# Nanobody substitutions against a DRTGG domain-containing protein

The target was a DRTGG domain-containing protein: MGLTLSEVCEILEAEVFVGKEKMDRPFEAGFAADLMSDLLHLPTSGALLLSGLNNIQVLKSSVISGVGGVVLVRGKRPSKELIEEAEKHGLPLLATTFTMFTSCGRLFREGLRGVEDRL

The starting nanobody, numbered sequentially along its chain, was: EVQLVESGGGLVQPGGSLRLSCAASGFYFDVNRMSWVRQAPGKGLEWVADITNLGRGTYYVDSVKGRFTISRDNAKKSLYLQMNSLRAEDTAVYYCARLGIRWSGYWYIDHRGQGTLVTVSS

All structures and binding effects here came from computation, and none was measured.

## CDR2 and the flanking loops

The first design carried G57Y in the binder's CDR2, and predicted affinity increased. Gly57 had offered a backbone hydrogen bond to target Glu10, whereas Tyr57 lay against target Glu10 and Glu13. Binder Asn53 and Gly55 gained backbone hydrogen bonds to Glu10, and binder Arg56 moved its salt bridge from target Glu7 to Glu110. The ring probably added contact surface and helped seat the loop. This design became the reference, the best so far and the basis for further substitutions.

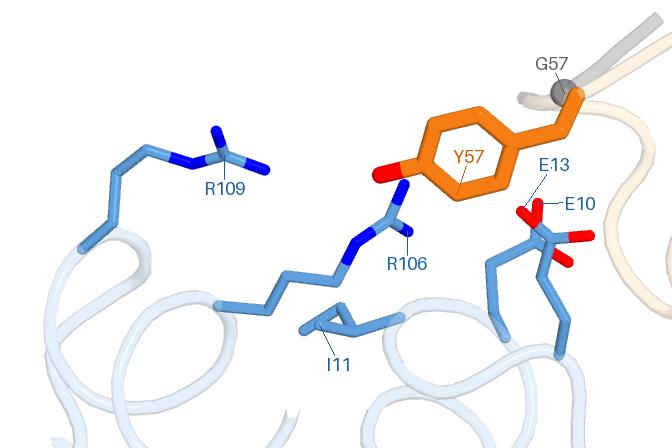
G57Y is shown near target Glu10 and Glu13, with the old residue in gray, the new in orange and the target's residues in blue. Dashes in these pictures mark polar contacts in a single prediction; the text goes by what most predictions agree on, which may be fewer bonds.

Next came Y28F in CDR1 with N53S in CDR2, and predicted affinity decreased sharply. Binder Tyr28 had rested on target Lys20 and Glu21, while Asn53 had hydrogen-bonded to the backbone of target Ser6 and Glu10. Serine may have been too short to do the same, but the variant could not be placed reliably, and neither substitution was tested alone.

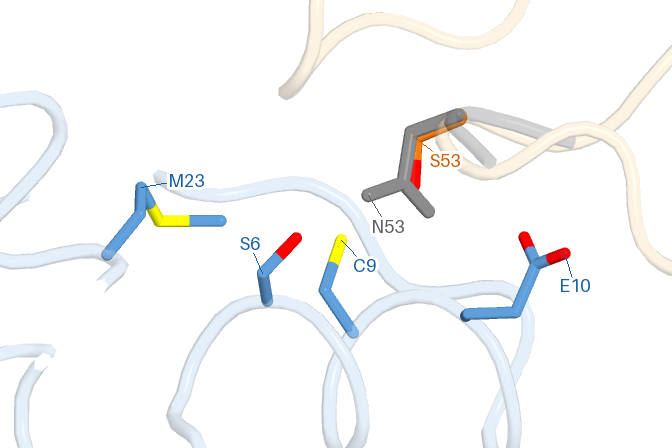
N53S is overlaid on the reference pose near target Ser6, Cys9 and Glu10.

With R102E in CDR3, predicted affinity stayed about the same. Arginine and glutamate both only grazed target Gly75 and Arg77, which may explain why reversing the charge mattered so little. The reference kept Arg102.

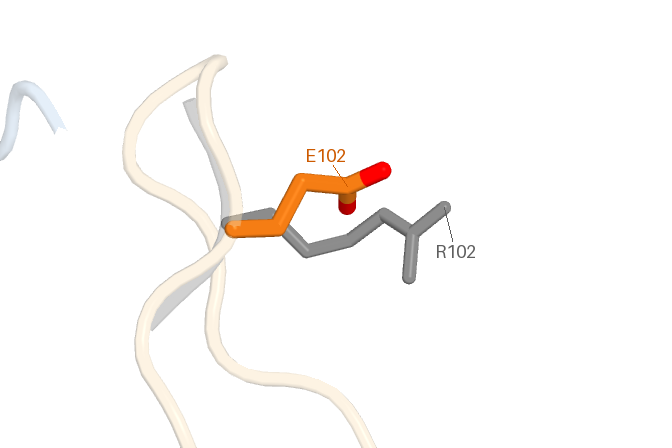
R102E is shown with no target residue close enough to draw.

Back in CDR2, L54V produced a large decrease in predicted affinity. Leu54 had covered Ser6, Glu7 and Glu10 on a target helix, with a backbone hydrogen bond to Glu10. The valine design had no dependable binding pose. Valine is also hydrophobic, but it is shorter and branches nearer the backbone, so shape probably mattered here.

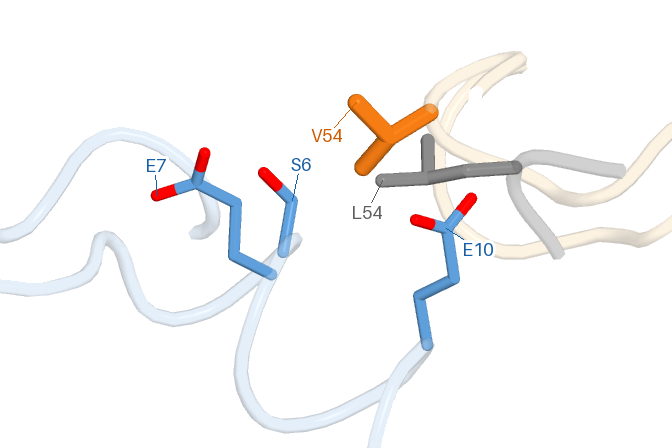
L54V is shown beside target Ser6, Glu7 and Glu10.

Pairing W103F with Y106S in CDR3 increased predicted affinity. Phe103 leaned on target Arg77 as the tryptophan had, a common arrangement for an aromatic ring and an arginine. Neither residue at binder position 106 kept a steady hold on the target. The contacts therefore did not explain the gain or show which substitution caused it. Both were carried into the new reference.

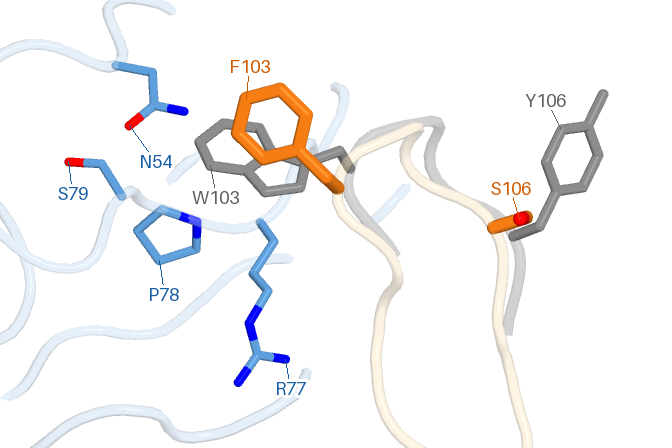
W103F and Y106S are shown with target Asn54, Arg77, Pro78 and Ser79.

## CDR2 along the helix around target Glu10

When L54K and Y57V were made together, predicted affinity decreased steeply. The design gave up both the leucine on the target helix and the ring over target Glu10 and Glu13, and no trustworthy complex emerged. A lysine might seem suited to such an acidic surface, but any attraction evidently failed to offset the combined changes.

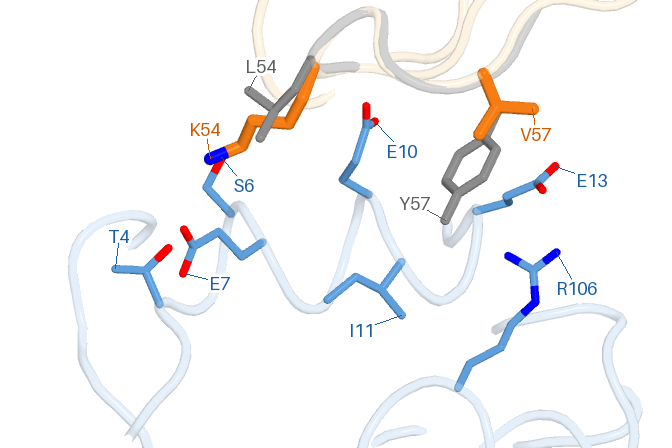
L54K and Y57V are overlaid on the reference pose near target Ser6, Glu7, Glu10 and Glu13.

The N53P design showed a large decrease in predicted affinity. In the reference, Asn53 touched target Cys9 and hydrogen-bonded to target Glu10 through both its side chain and its backbone. Proline has no side-chain amide or backbone NH, and it restricts the shape of a loop. Any of these could have mattered, though the variant's placement was too uncertain to tell.

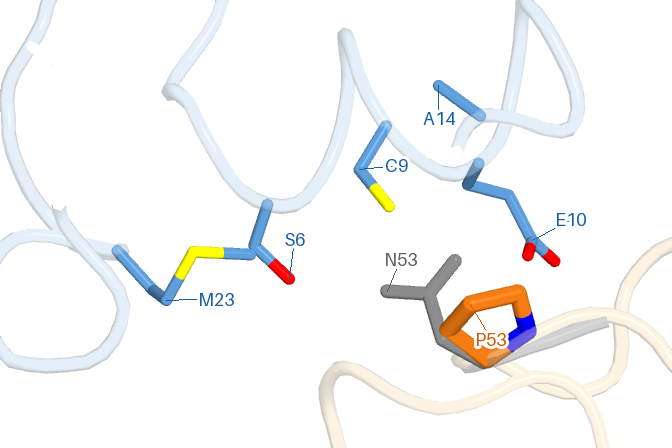
N53P is overlaid on the reference pose near target Cys9 and Glu10.

One residue earlier, T52Q greatly decreased predicted affinity. Thr52 had hydrogen-bonded to target Glu10 while sitting against target Glu13. Glutamine can also form hydrogen bonds, but its longer side chain probably did not fit where a compact hydroxyl had served. There was no reliable pose in which to check this.

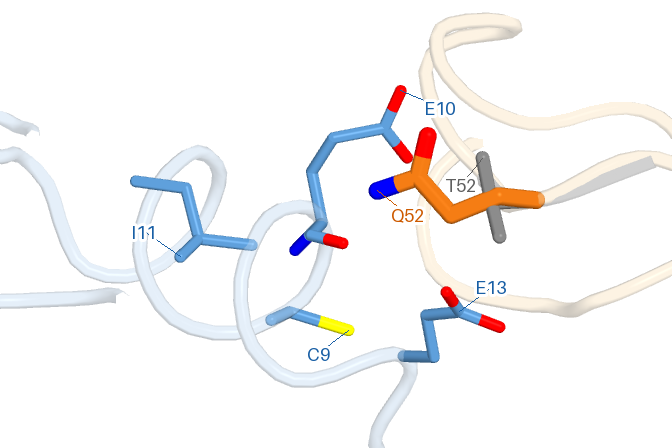
T52Q is overlaid on the reference pose near target Glu10 and Glu13.

For L54H, the decrease in predicted affinity was also large, and the binding arrangement was left unresolved. A flat, polar imidazole was presumably a poor match for the patch that leucine had covered on target Ser6, Glu7 and Glu10. The reference remained unchanged.

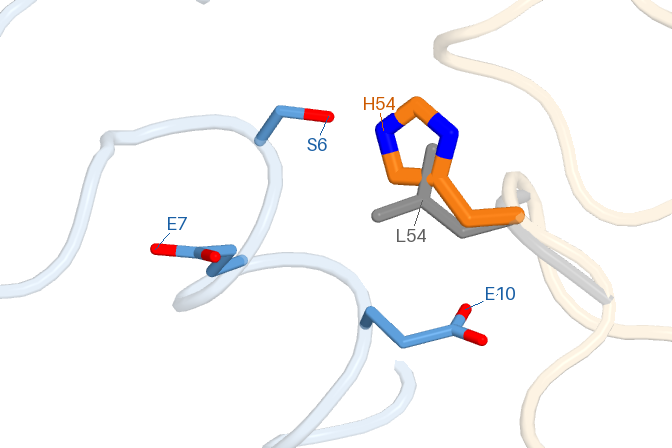
L54H is overlaid on the reference pose near target Ser6, Glu7 and Glu10.

## CDR3 beside target Arg77

The next design carried R102S, which increased predicted affinity. Arg102 had only brushed target Arg77, but Ser102 formed a hydrogen bond with it, backbone to backbone. Since glutamate here had made no real difference, removing the positive charge was unlikely to be the whole explanation. More plausibly, a small side chain let the two main chains approach. This design became the reference.

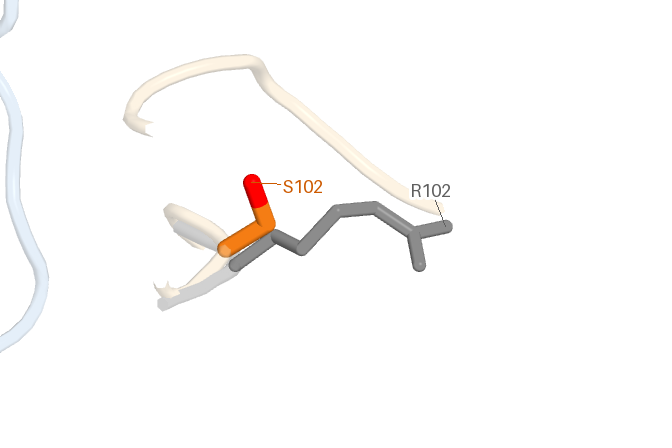
R102S is shown with no target residue close enough to draw.

## CDR2 across target Glu10 and Glu13

With Y59E, predicted affinity decreased. Tyr59 had both lain against target Glu13 and hydrogen-bonded to it, whereas Glu59 made no lasting contact. The substitution removed the ring and its hydroxyl donor, and the new negative charge was probably unwelcome near a target glutamate.

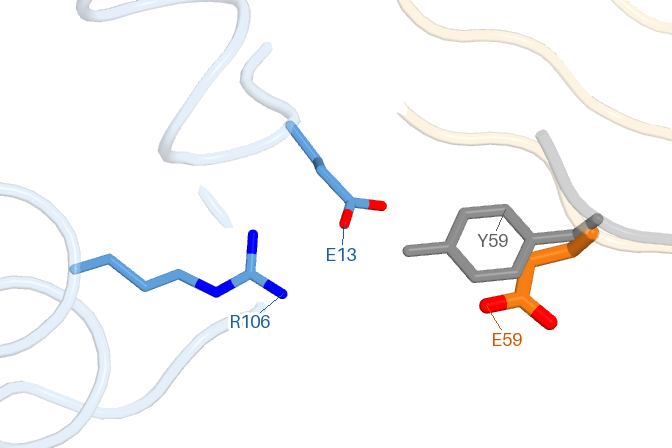
Y59E is shown with target Glu13 and Arg106.

A design combining L54S in CDR2 with S104T in CDR3 decreased predicted affinity. Ser54 kept the backbone hydrogen bond and the packing with target Glu10, but no longer reached target Ser6 or Glu7. Binder position 104 had no consistent contact before or after. Lost coverage of the helix was thus the likelier cause, although the substitutions were not separated.

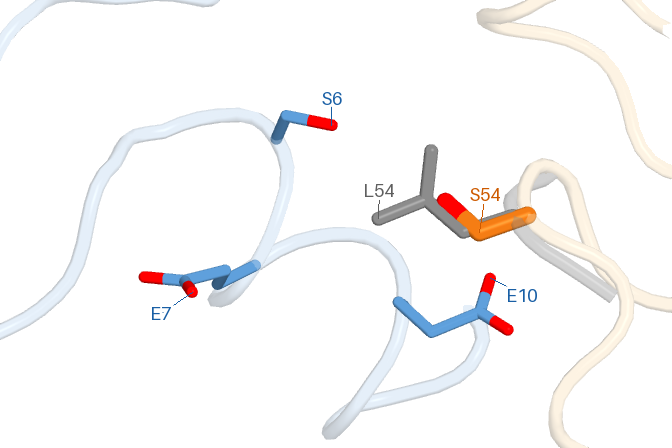
L54S is shown beside target Ser6, Glu7 and Glu10.

At the same CDR2 position, L54D decreased predicted affinity severely. No credible pose was found. Aspartate would have replaced leucine's nonpolar surface with a negative charge beside target Glu7 and Glu10, so repulsion may have compounded the loss of packing.

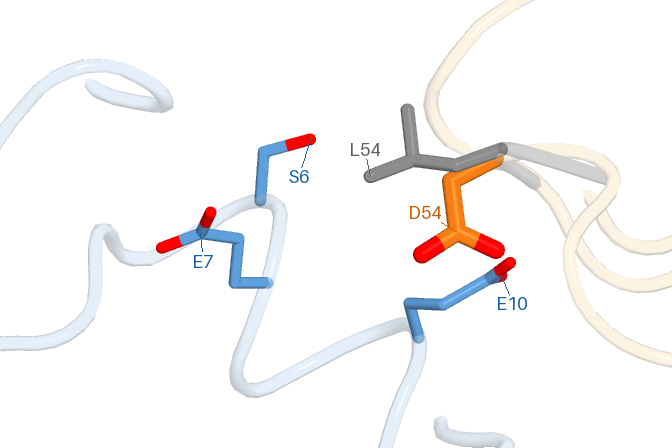
L54D is overlaid on the reference pose near target Ser6, Glu7 and Glu10.

Y57V on its own brought a decrease in predicted affinity. Val57 made a backbone hydrogen bond to target Glu10 but lacked the ring's packing against Glu10 and Glu13. Binder Gly55 lost its bond to Glu10, binder Arg56 lost its salt bridge to target Glu110, and binder Ile101 traded contact with target Thr97 for Lys76. The tyrosine thus seemed to support contacts beyond its own. The milder loss here suggested that L54K had contributed to the earlier paired result, though the reference had since changed.

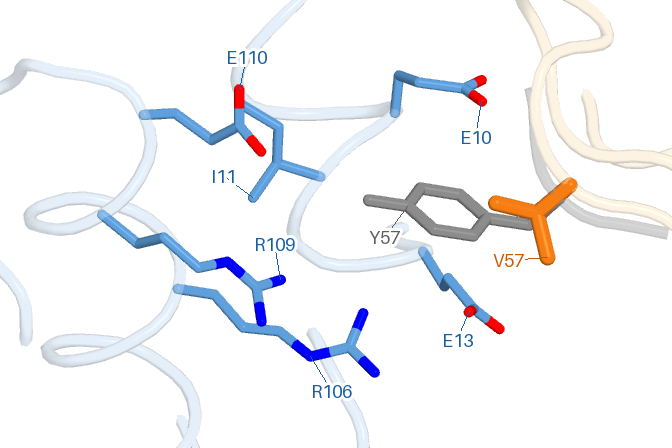
Y57V is shown with target Glu10, Glu13 and Glu110.

## CDR3 against the target's strands

Together, I101T and W107Y decreased predicted affinity by a wide margin. Ile101 had nestled against target Glu15, Ala95, Thr96 and Thr97. Thr101 kept the backbone hydrogen bonds to target Glu15 and Arg77 and added a side-chain bond to Glu15, but its packing shrank to Glu15 alone. Binder Trp107 had rested on target Thr97, while Tyr107 only skimmed target Glu13.

Elsewhere, binder Asn53 lost a backbone hydrogen bond to target Glu10, and binder Asp110 no longer sat near the like charge of target Glu15. Apparently neither that relief nor the added bond made up for the lost contacts, and the cost could not be assigned to one substitution.

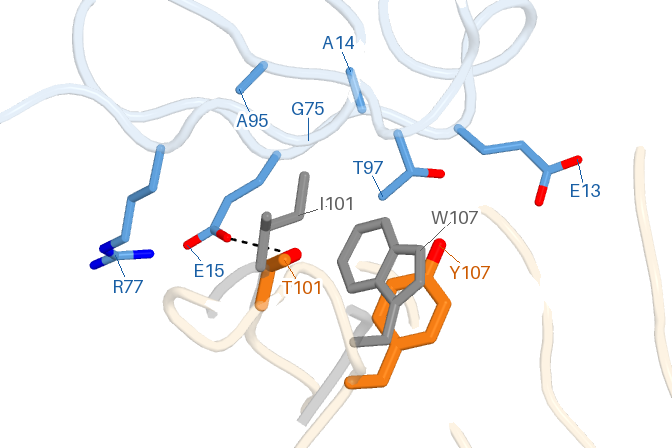
I101T and W107Y are shown with target Glu13, Glu15, Arg77, Ala95 and Thr97.

## CDR2 and CDR3 across the site

L54N was then paired with I101P, and predicted affinity decreased strongly. The variant could not be positioned with any certainty. Asparagine put a polar group where leucine had met the target helix, and proline could have disturbed the backbone bonds from binder position 101 to target Glu15 and Arg77. Either or both may have been responsible.

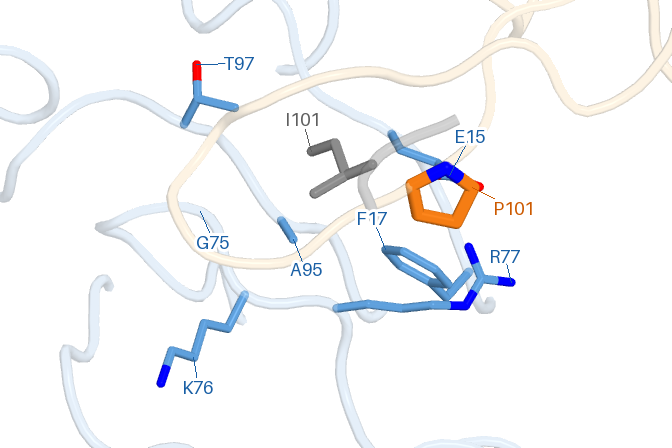
I101P is overlaid on the reference pose near target Glu15, Arg77, Ala95 and Thr97.

Combining Y57T with S102R led to a decrease in predicted affinity. Like valine, Thr57 offered only a backbone hydrogen bond to target Glu10, and restoring Arg102 removed the main-chain bond to target Arg77. Binder Arg56 switched from target Glu110 back to Glu7, binder Asn53 lost a backbone bond to Glu10, and binder Trp107 left target Thr97. Given the earlier single substitutions at these positions, both changes plausibly contributed.

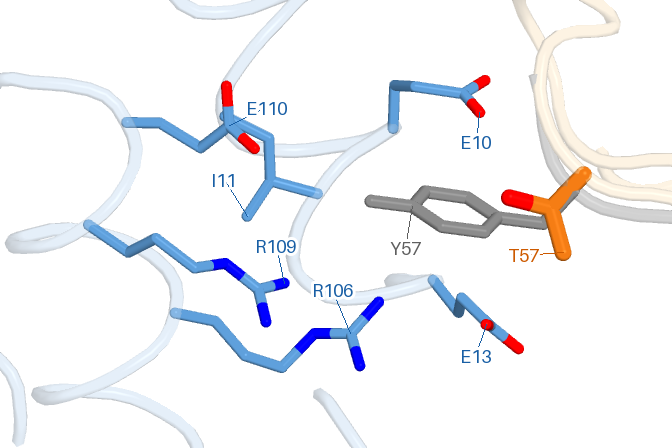
Y57T is shown with target Glu10, Glu13 and Glu110.

With T52R in CDR2, predicted affinity decreased sharply. Arginine's charge might have complemented target Glu10 and Glu13, the residues that Thr52 had contacted, yet no convincing complex was obtained. As with glutamine, the likely difficulty was a long side chain in a space suited to a short one.

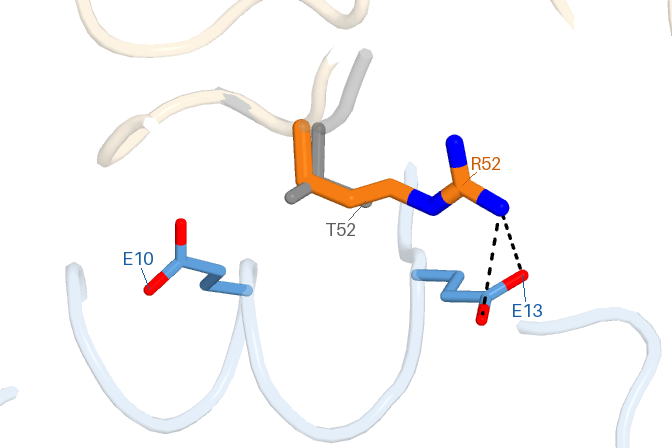
T52R is shown beside target Glu10 and Glu13.

## The whole interface

The best design overall carried G57Y, R102S, W103F and Y106S. Its predicted affinity showed a large increase over the starting nanobody, and its interface was modelled with moderate confidence.

Its sequence was: EVQLVESGGGLVQPGGSLRLSCAASGFYFDVNRMSWVRQAPGKGLEWVADITNLGRYTYYVDSVKGRFTISRDNAKKSLYLQMNSLRAEDTAVYYCARLGISFSGSWYIDHRGQGTLVTVSS

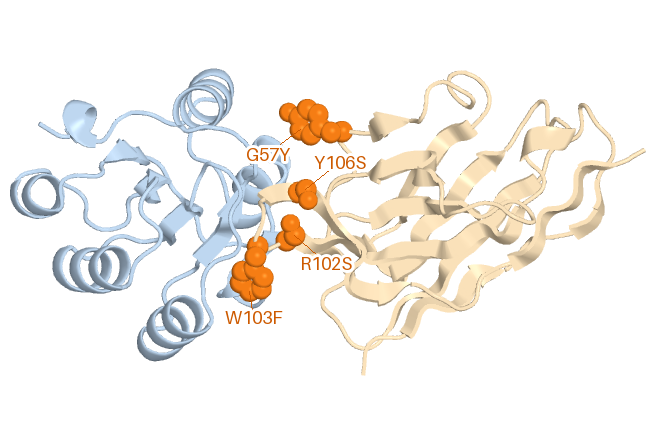
The whole complex is shown with the target in pale blue, the binder in pale orange and the side chains that differ from the start as orange spheres.

So what did this target want from a binder? Around target Glu10 and Glu13, the predictions favored a closely fitted CDR2: a compact hydrogen-bonding threonine at 52, asparagine at 53, leucine at 54 to span the helix, and tyrosines at 57 and 59 to cover the glutamates. Binder Arg33 and Arg56 supplied salt bridges, and Tyr28 and Val31 lay on target Lys20, although none of those was varied alone.

In CDR3, the predictions favored a hydrophobic isoleucine at 101 against the target's strands and a small serine at 102, with both backbones bonding to target Arg77. Aromatic rings at binder positions 103 and 107 met target Arg77 and Thr97. The evidence for positions 101, 103, 106 and 107 came only from paired substitutions.

The predictions argued against long side chains at binder position 52, proline at 53, every tested replacement for Leu54, small residues at 57, and negative charge at 54 or 59. Although this face of the target was acidic, the designs that added positive charge to CDR2 also lost predicted affinity. What the predictions favored was side chains shaped to cover the surface while leaving the backbone hydrogen bonds in place.